The target is a helix-turn-helix transcriptional regulator from Bacillales.

Target sequence: MMNEYCDAVIKNSTRHLSPVVKKAVDYIHLHLDHSLSLNEIAAILHVNSSHLSRKFKQDMNMTIIDYINQRRVEEAKLYLQRGNISITEIAFMVGFNDLNYFTRVFKKFTSFTPSQYMKSEQDI

Starting nanobody (VHH), numbered sequentially along the chain: EVQLVESGGGLVQPGGSLRLSCAASGYSVSEMRIGWYRQAPGKGREFVAAIRRDGNTLYADSVKGRFTISRDNSKNTVYLQMNSLRAEDTAVYYCAAYLRRELGIDYWGQGTQVTVSS

Predicted complex (target, then binder):
Amino acid sequence: MMNEYCDAVIKNSTRHLSPVVKKAVDYIHLHLDHSLSLNEIAAILHVNSSHLSRKFKQDMNMTIIDYINQRRVEEAKLYLQRGNISITEIAFMVGFNDLNYFTRVFKKFTSFTPSQYMKSEQDI
Amino acid sequence: EVQLVESGGGLVQPGGSLRLSCAASGYSVSEMRIGWYRQAPGKGREFVAAIRRDGNTLYADSVKGRFTISRDNSKNTVYLQMNSLRAEDTAVYYCAAYLRRELGIDYWGQGTQVTVSS
């Protein structure tokens, strides 16, 4: 389930979304744990990938890849709060294929490694 | 209601093979994140292998190269092929499913015993 703060930000942004970007967002949400790339999403939507990339960044103020990663990190936080699933499993479950990449992305968006985040949540 | 039923366990000599099955009902395995876990008596649950909706797989280091997880959507079943079995693989094996939309809910089978006698 999406974070209520993230929901509010998305709703404000969707007032200006082009149809292609709205379709891309919907597709990403449905397939978040799949291997996703700009080219694959553009192919599914029957649009040019450069066009999608430009419109997405224009409308969302971030790249498609950063958006996918941000959403995956938000879902990973929910698993980390449970504390019963390893960090390697969590990364896999939310769509990452590389633990080191997951750790780097997680730190980019949260300022903590997944391990640091899990320990701070369980202390609280 | 989602139900998971494991089968295929048994007694096997070291170096032998078994194939475990996890038959699902109430939901399509193609829409599940399914994993295999094992628990030896008096020990905690240990991750073994998982398969995602897109077909990608993950293995615990202790089983890489020996175990293979797979999915057959037509039989609504996930398999764990276990080769080169060792005494340390002795455990009750469970399959478990996580639905993305239900992060706080996980579904578990009742388990199947695997015994590797030395």

Every structure and binding outcome described here is a computational prediction, not a measurement.

## Mutant 1: Asp54Thr

We first examine Asp54Thr, in the binder's CDR2. Predicted binding is greatly diminished. Asp54 rests against target His34 and hydrogen-bonds to the backbone of target Ser35. The mutant cannot be placed reliably on the target, so we can only infer that neutral, branched threonine is a poor substitute for the carboxylate. The starting design remains the running best.

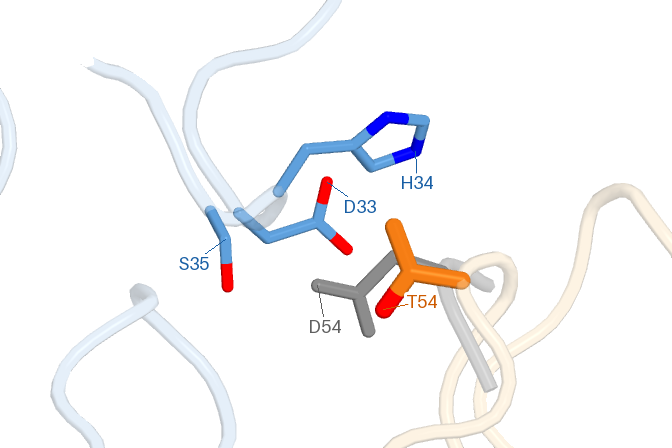
Asp54Thr overlaid on the earlier design's pose, with the old side chain gray, the new one orange, and target Asp33, His34 and Ser35 blue. These views use one predicted model apiece and draw its polar contacts as dashes; some don't hold up in repeat predictions, and the text doesn't count them.

## Mutant 2: Tyr98Arg

Relative to the running best, Tyr98Arg in CDR3 makes the predicted interaction much stronger. Both side chains lie against target Ile85 and Met93, while binder Leu58 loses its contact with target Glu89. These contacts do not explain the gain. Possibly arginine's hydrocarbon stem preserves the packing while its positive charge complements the nearby Glu89. The replacement is carried forward.

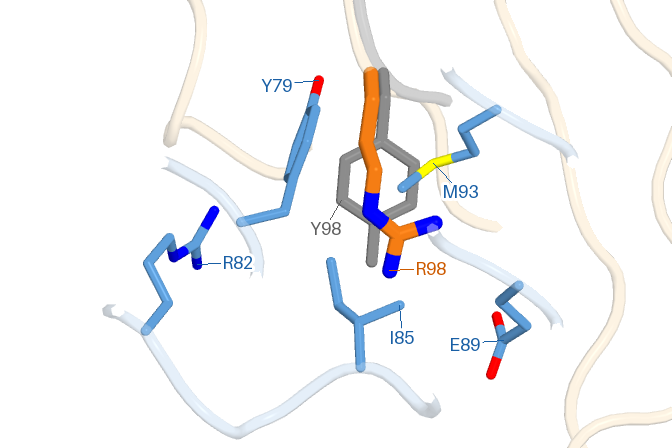
Tyr98Arg with target Tyr79, Arg82, Ile85, Glu89 and Met93.

## Mutant 3: Gly104Leu

The Gly104Leu mutant is predicted to bind about as well as the running best. This CDR3 glycine hydrogen-bonds through its backbone to target Arg82, whereas leucine leans against the same residue. One contact is traded for another with no evident benefit, and glycine stays.

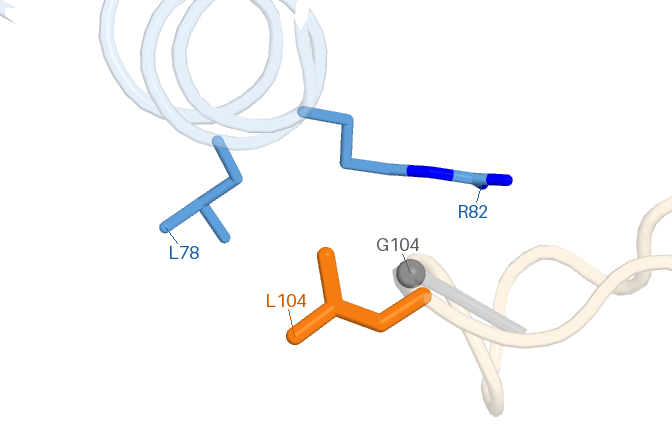
Gly104Leu beside target Leu78 and Arg82.

## Mutant 4: Asp54Arg

Here we examine Asp54Arg. Computed binding falls sharply. Where aspartate meets target His34 and the Ser35 backbone, arginine yields no dependable model of the complex. It is longer, oppositely charged and a hydrogen-bond donor rather than an acceptor, and any of these differences could matter. Asp54 is retained.

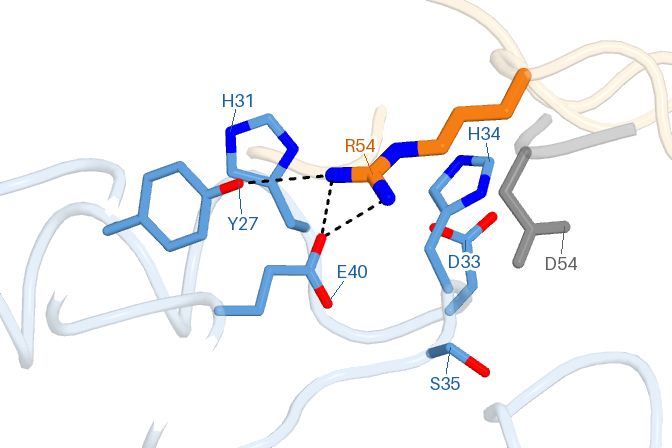
Asp54Arg with nearby target residues, including His31, Asp33, His34 and Ser35.

## Mutant 5: Arg100Asn

Compared with the running best, Arg100Asn in CDR3 weakens the modelled interaction. Arg100 engages the target in several ways: a hydrogen bond to the His29 backbone, packing against Asp33 and a salt bridge with Glu75. Asparagine only grazes target Asp33, probably because it is too short to span this surface. Arginine stays.

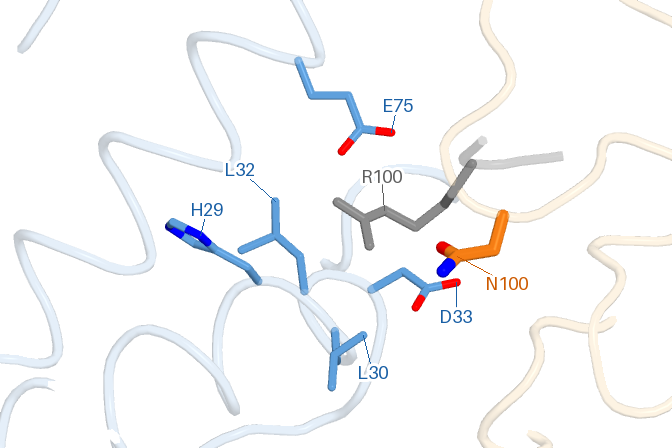
Arg100Asn near target His29, Asp33 and Glu75.

## Mutant 6: Leu58Arg

The Leu58Arg mutant is expected to be a far weaker binder than the running best. Leu58, in CDR2, sits against target Thr88 and Phe92. With arginine, the prediction settles on no trustworthy arrangement. A long, charged side chain plausibly fits badly where a compact hydrocarbon meets an aromatic ring, and the replacement is dropped.

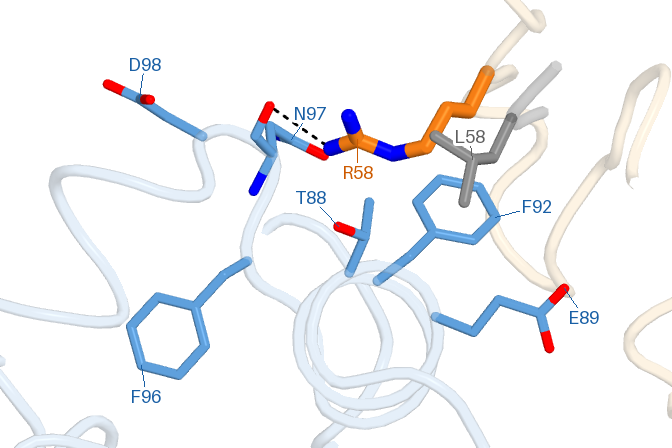
Leu58Arg with target residues including Thr88, Glu89 and Phe92.

## Mutant 7: Arg100Tyr

Now consider Arg100Tyr. Predicted binding is essentially unaffected. Tyrosine gives up the salt bridge with target Glu75, but hydrogen-bonds to the backbone of target His29 and Leu32 and lies against target Leu30 and Asp33. Binder Arg101 also gains a hydrogen bond to the His29 backbone. A positive charge at position 100 thus appears dispensable when other contacts compensate. With no clear gain, the running best keeps Arg100.

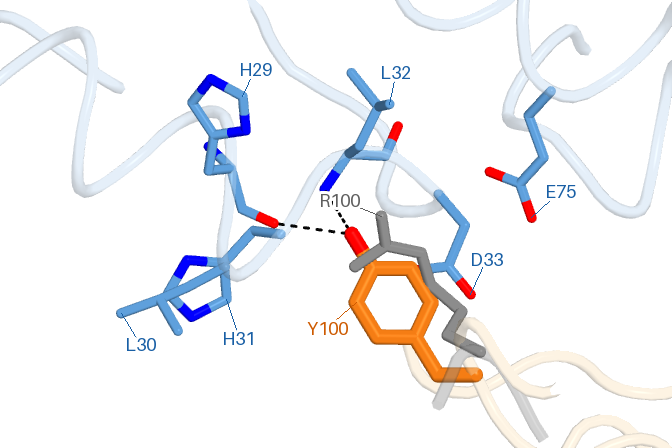
Arg100Tyr alongside target His29 through Asp33, and Glu75.

## Mutant 8: Arg100Gln

Relative to the running best, Arg100Gln makes the computed interaction weaker. Glutamine preserves the hydrogen bond to the target's His29 backbone, but neither the Asp33 packing nor the Glu75 salt bridge. Binder Arg98 also loses contact with target Ile85. Taken with asparagine and tyrosine, this suggests that the position needs a large side chain that packs as well as hydrogen-bonds. Arg100 is kept.

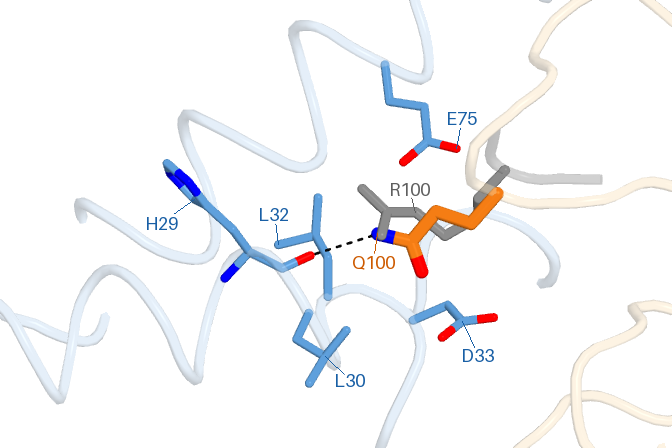
Arg100Gln near target His29, Asp33 and Glu75.

## Mutant 9: Arg52Gln

The Arg52Gln mutant is predicted to bind much more weakly than the running best. Arg52, in CDR2, hydrogen-bonds to the target backbone at Asp33, Phe92 and Phe96, and also to target Asn97, while nestling against Phe92 and Gly95. No reliable complex emerges with glutamine. Its shorter, neutral side chain presumably cannot reproduce the network that arginine's guanidinium group supports with its several donors. Arg52 stays.

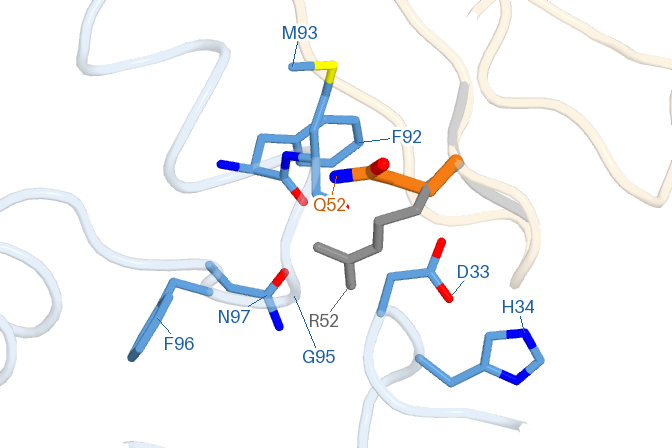
Arg52Gln overlaid on the earlier design's pose, with target Asp33, Phe92, Gly95, Phe96 and Asn97.

## Mutant 10: Arg52Ser

Here the replacement is Arg52Ser. Modelled binding is greatly reduced, and again the binder has no well-defined placement. Serine can hydrogen-bond, but it is probably far too short to link the target backbone at Asp33 with that at Phe92 and Phe96, as arginine does. The running best is unchanged.

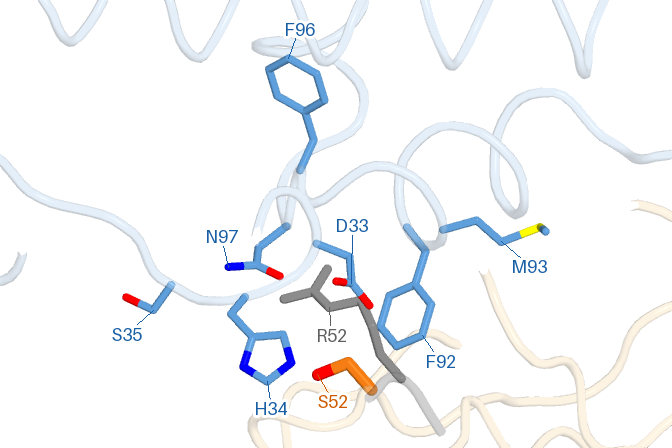
Arg52Ser with target residues including Asp33, Phe92, Phe96 and Asn97.

## Mutant 11: Arg33Tyr

Against the running best, Arg33Tyr in CDR1 strengthens the predicted interaction. Binder Arg33 forms salt bridges with target Asp33 and Glu75, hydrogen-bonds to target Tyr79 and the Met93 backbone, and rests on Asp33 and Met93. Tyrosine instead hydrogen-bonds to target Glu89 and lies across Glu89, Phe92 and Met93. Binder Arg98 gains a salt bridge with Glu89, while binder Ala50 loses touch with Phe92.

Note that giving up salt bridges need not be a net loss. The ring probably suits the hydrophobic face of this target helix, and the new pairing made by Arg98 may also contribute. Tyr33 joins Arg98 in the running best.

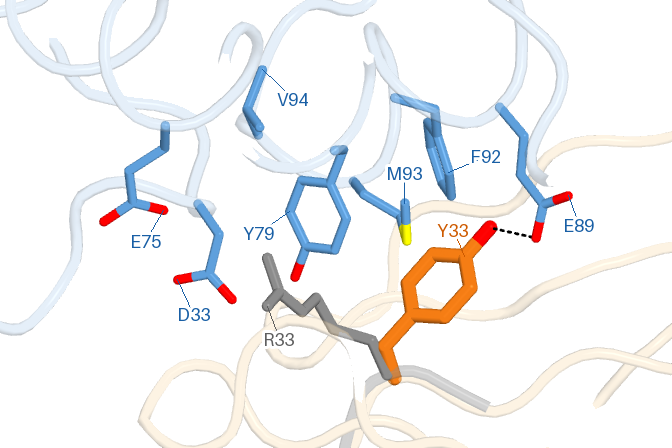
Binder Arg33Tyr with target Asp33, Glu75, Tyr79, Glu89, Phe92 and Met93.

## Mutant 12: Asp54Ile

The Asp54Ile mutant is computed to be a weaker binder than the running best. Isoleucine still touches target His34, but the hydrogen bond to the Ser35 backbone disappears. So do those from binder Arg52 to the target's Asp33 backbone and from binder Asn56 to Ser35. Binder Arg98 leaves target Ile85, although binder Leu103 gains contact with target Glu75. Aspartate, which is retained, seems to help organize the polar contacts of CDR2.

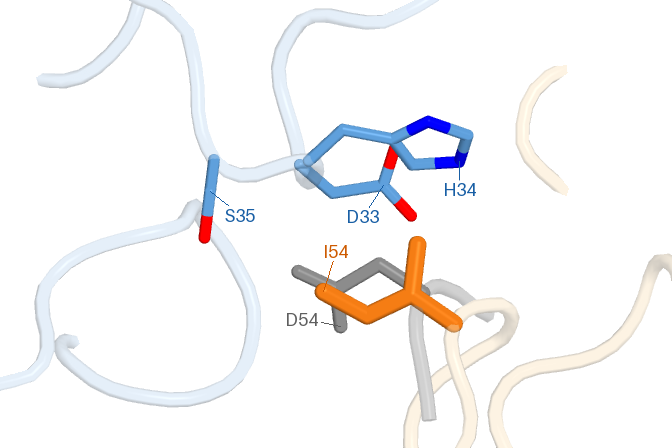
Asp54Ile beside target Asp33, His34 and Ser35.

## Mutant 13: Gly104Leu

We examine Gly104Leu again, now with Tyr33 present. Predicted binding is about the same. Leucine presses against target Arg82, which glycine only brushes in this design, but binder Leu103 loses contact with target Leu78. The gain and loss may cancel, and the replacement is not kept.

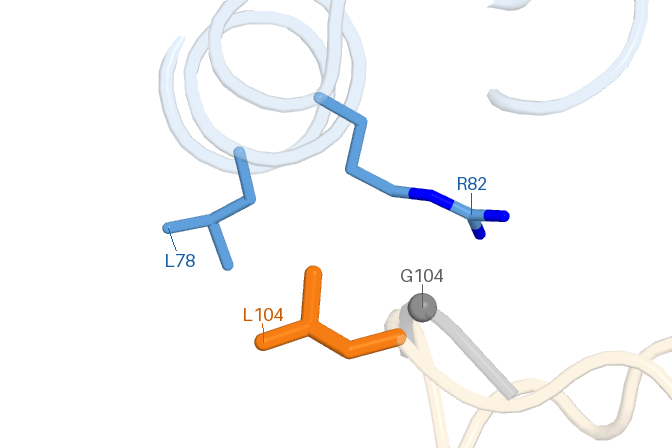
Gly104Leu with target Leu78 and Arg82.

## Mutant 14: Leu58Pro

Relative to the running best, Leu58Pro makes the modelled interaction much weaker. Proline keeps leucine's contact with target Phe92 but not that with Thr88. The disturbance also spreads: binder Tyr33 and Arg52 both stop packing against Phe92, and Arg52 loses its hydrogen bond to the target's Asp33 backbone. Proline restricts the backbone and lacks an amide hydrogen, so it may distort the strand that supports these neighbours. Leu58 stays.

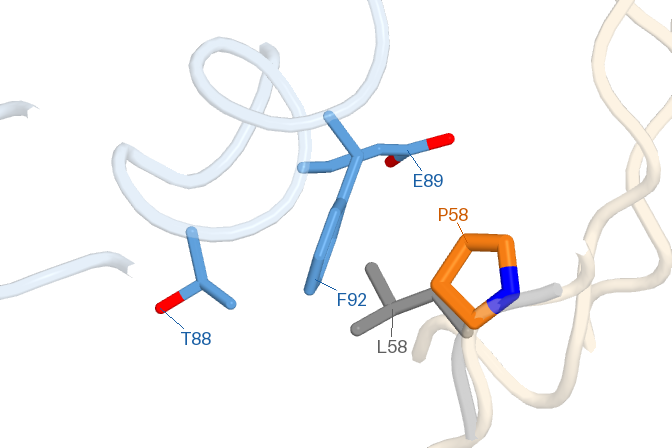
Leu58Pro beside target Thr88, Glu89 and Phe92.

## Mutant 15: Gly104Asn

The Gly104Asn mutant differs little from the running best in predicted binding. Like glycine, asparagine makes only glancing contact with target Arg82. The backbone of binder Leu103 gains a hydrogen bond to that arginine, without apparent benefit. Position 104 seems to be a tolerant site at the edge of the interface, and glycine remains.

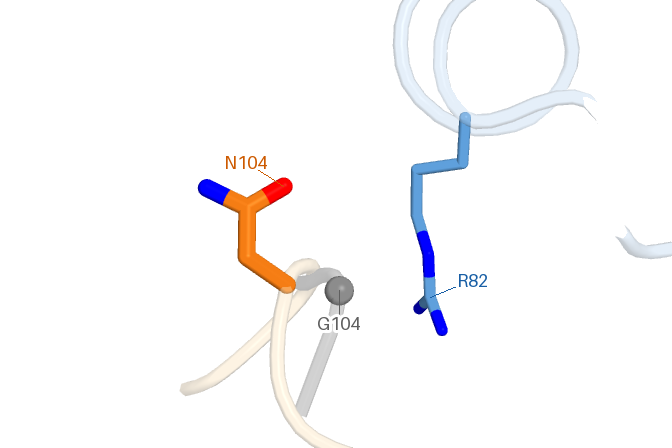
Gly104Asn next to target Arg82.

## Mutant 16: Tyr33Asn

Here we examine Tyr33Asn. Expected binding is diminished. Asparagine merely skims target Asp33 and Met93, losing tyrosine's hydrogen bond to target Glu89 and its packing along the helix. The salt bridge from binder Arg98 to Glu89 also goes. Binder Ala50 regains contact with target Phe92 and binder Asp54 adds a hydrogen bond to target Ser35, but these apparently do not compensate. Tyrosine, which stays, probably both covers this surface and supports Arg98.

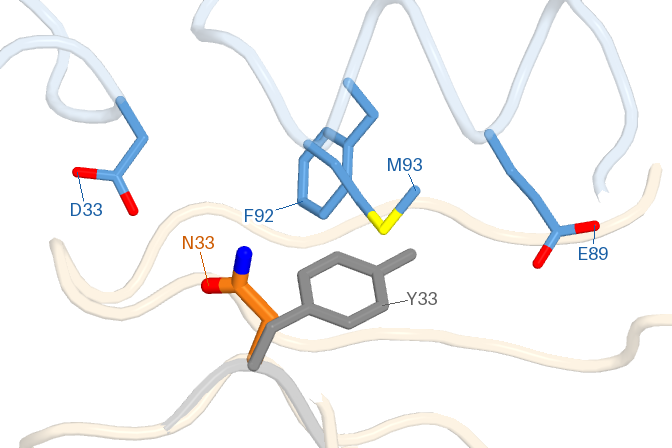
Binder Tyr33Asn with target Asp33, Glu89, Phe92 and Met93.

## The resulting design

The best design overall is Arg33Tyr+Tyr98Arg. It is predicted to bind far better than the starting nanobody, and its interface is modelled with confidence.

Final sequence: EVQLVESGGGLVQPGGSLRLSCAASGYSVSEMYIGWYRQAPGKGREFVAAIRRDGNTLYADSVKGRFTISRDNSKNTVYLQMNSLRAEDTAVYYCAARLRRELGIDYWGQGTQVTVSS

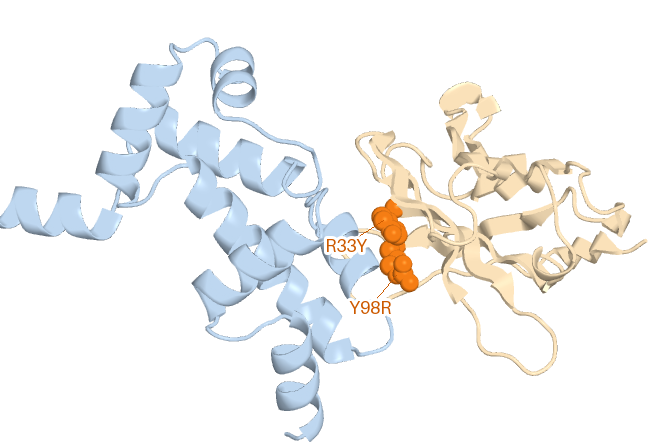
The whole complex, with the target pale blue, the binder pale orange and the side chains of Arg33Tyr+Tyr98Arg as orange spheres.

## What the predictions favor

The predictions favor a binder that covers the target helix bearing Glu89, Phe92 and Met93 with side chains combining a nonpolar body and a polar tip. Binder Tyr33 supplies a ring and a hydroxyl, while Arg98 lies against target Ile85 and pairs with Glu89. Framework Tyr37 and Phe47 also meet Glu89, though their importance is untested.

In the binder's CDR2, the preference is for arginine at 52 to bridge two stretches of target backbone, aspartate at 54 beside target His34 and Ser35, and hydrophobic leucine at 58 against target Thr88 and Phe92. In CDR3, position 100 does best with a large hydrogen-bonding side chain, either arginine or tyrosine, while leucine or asparagine at 104 changes little.

The replacements to avoid in the binder, according to these predictions, are smaller polar residues at 33, 52 and 100, threonine, arginine or isoleucine at 54, and arginine or proline at 58.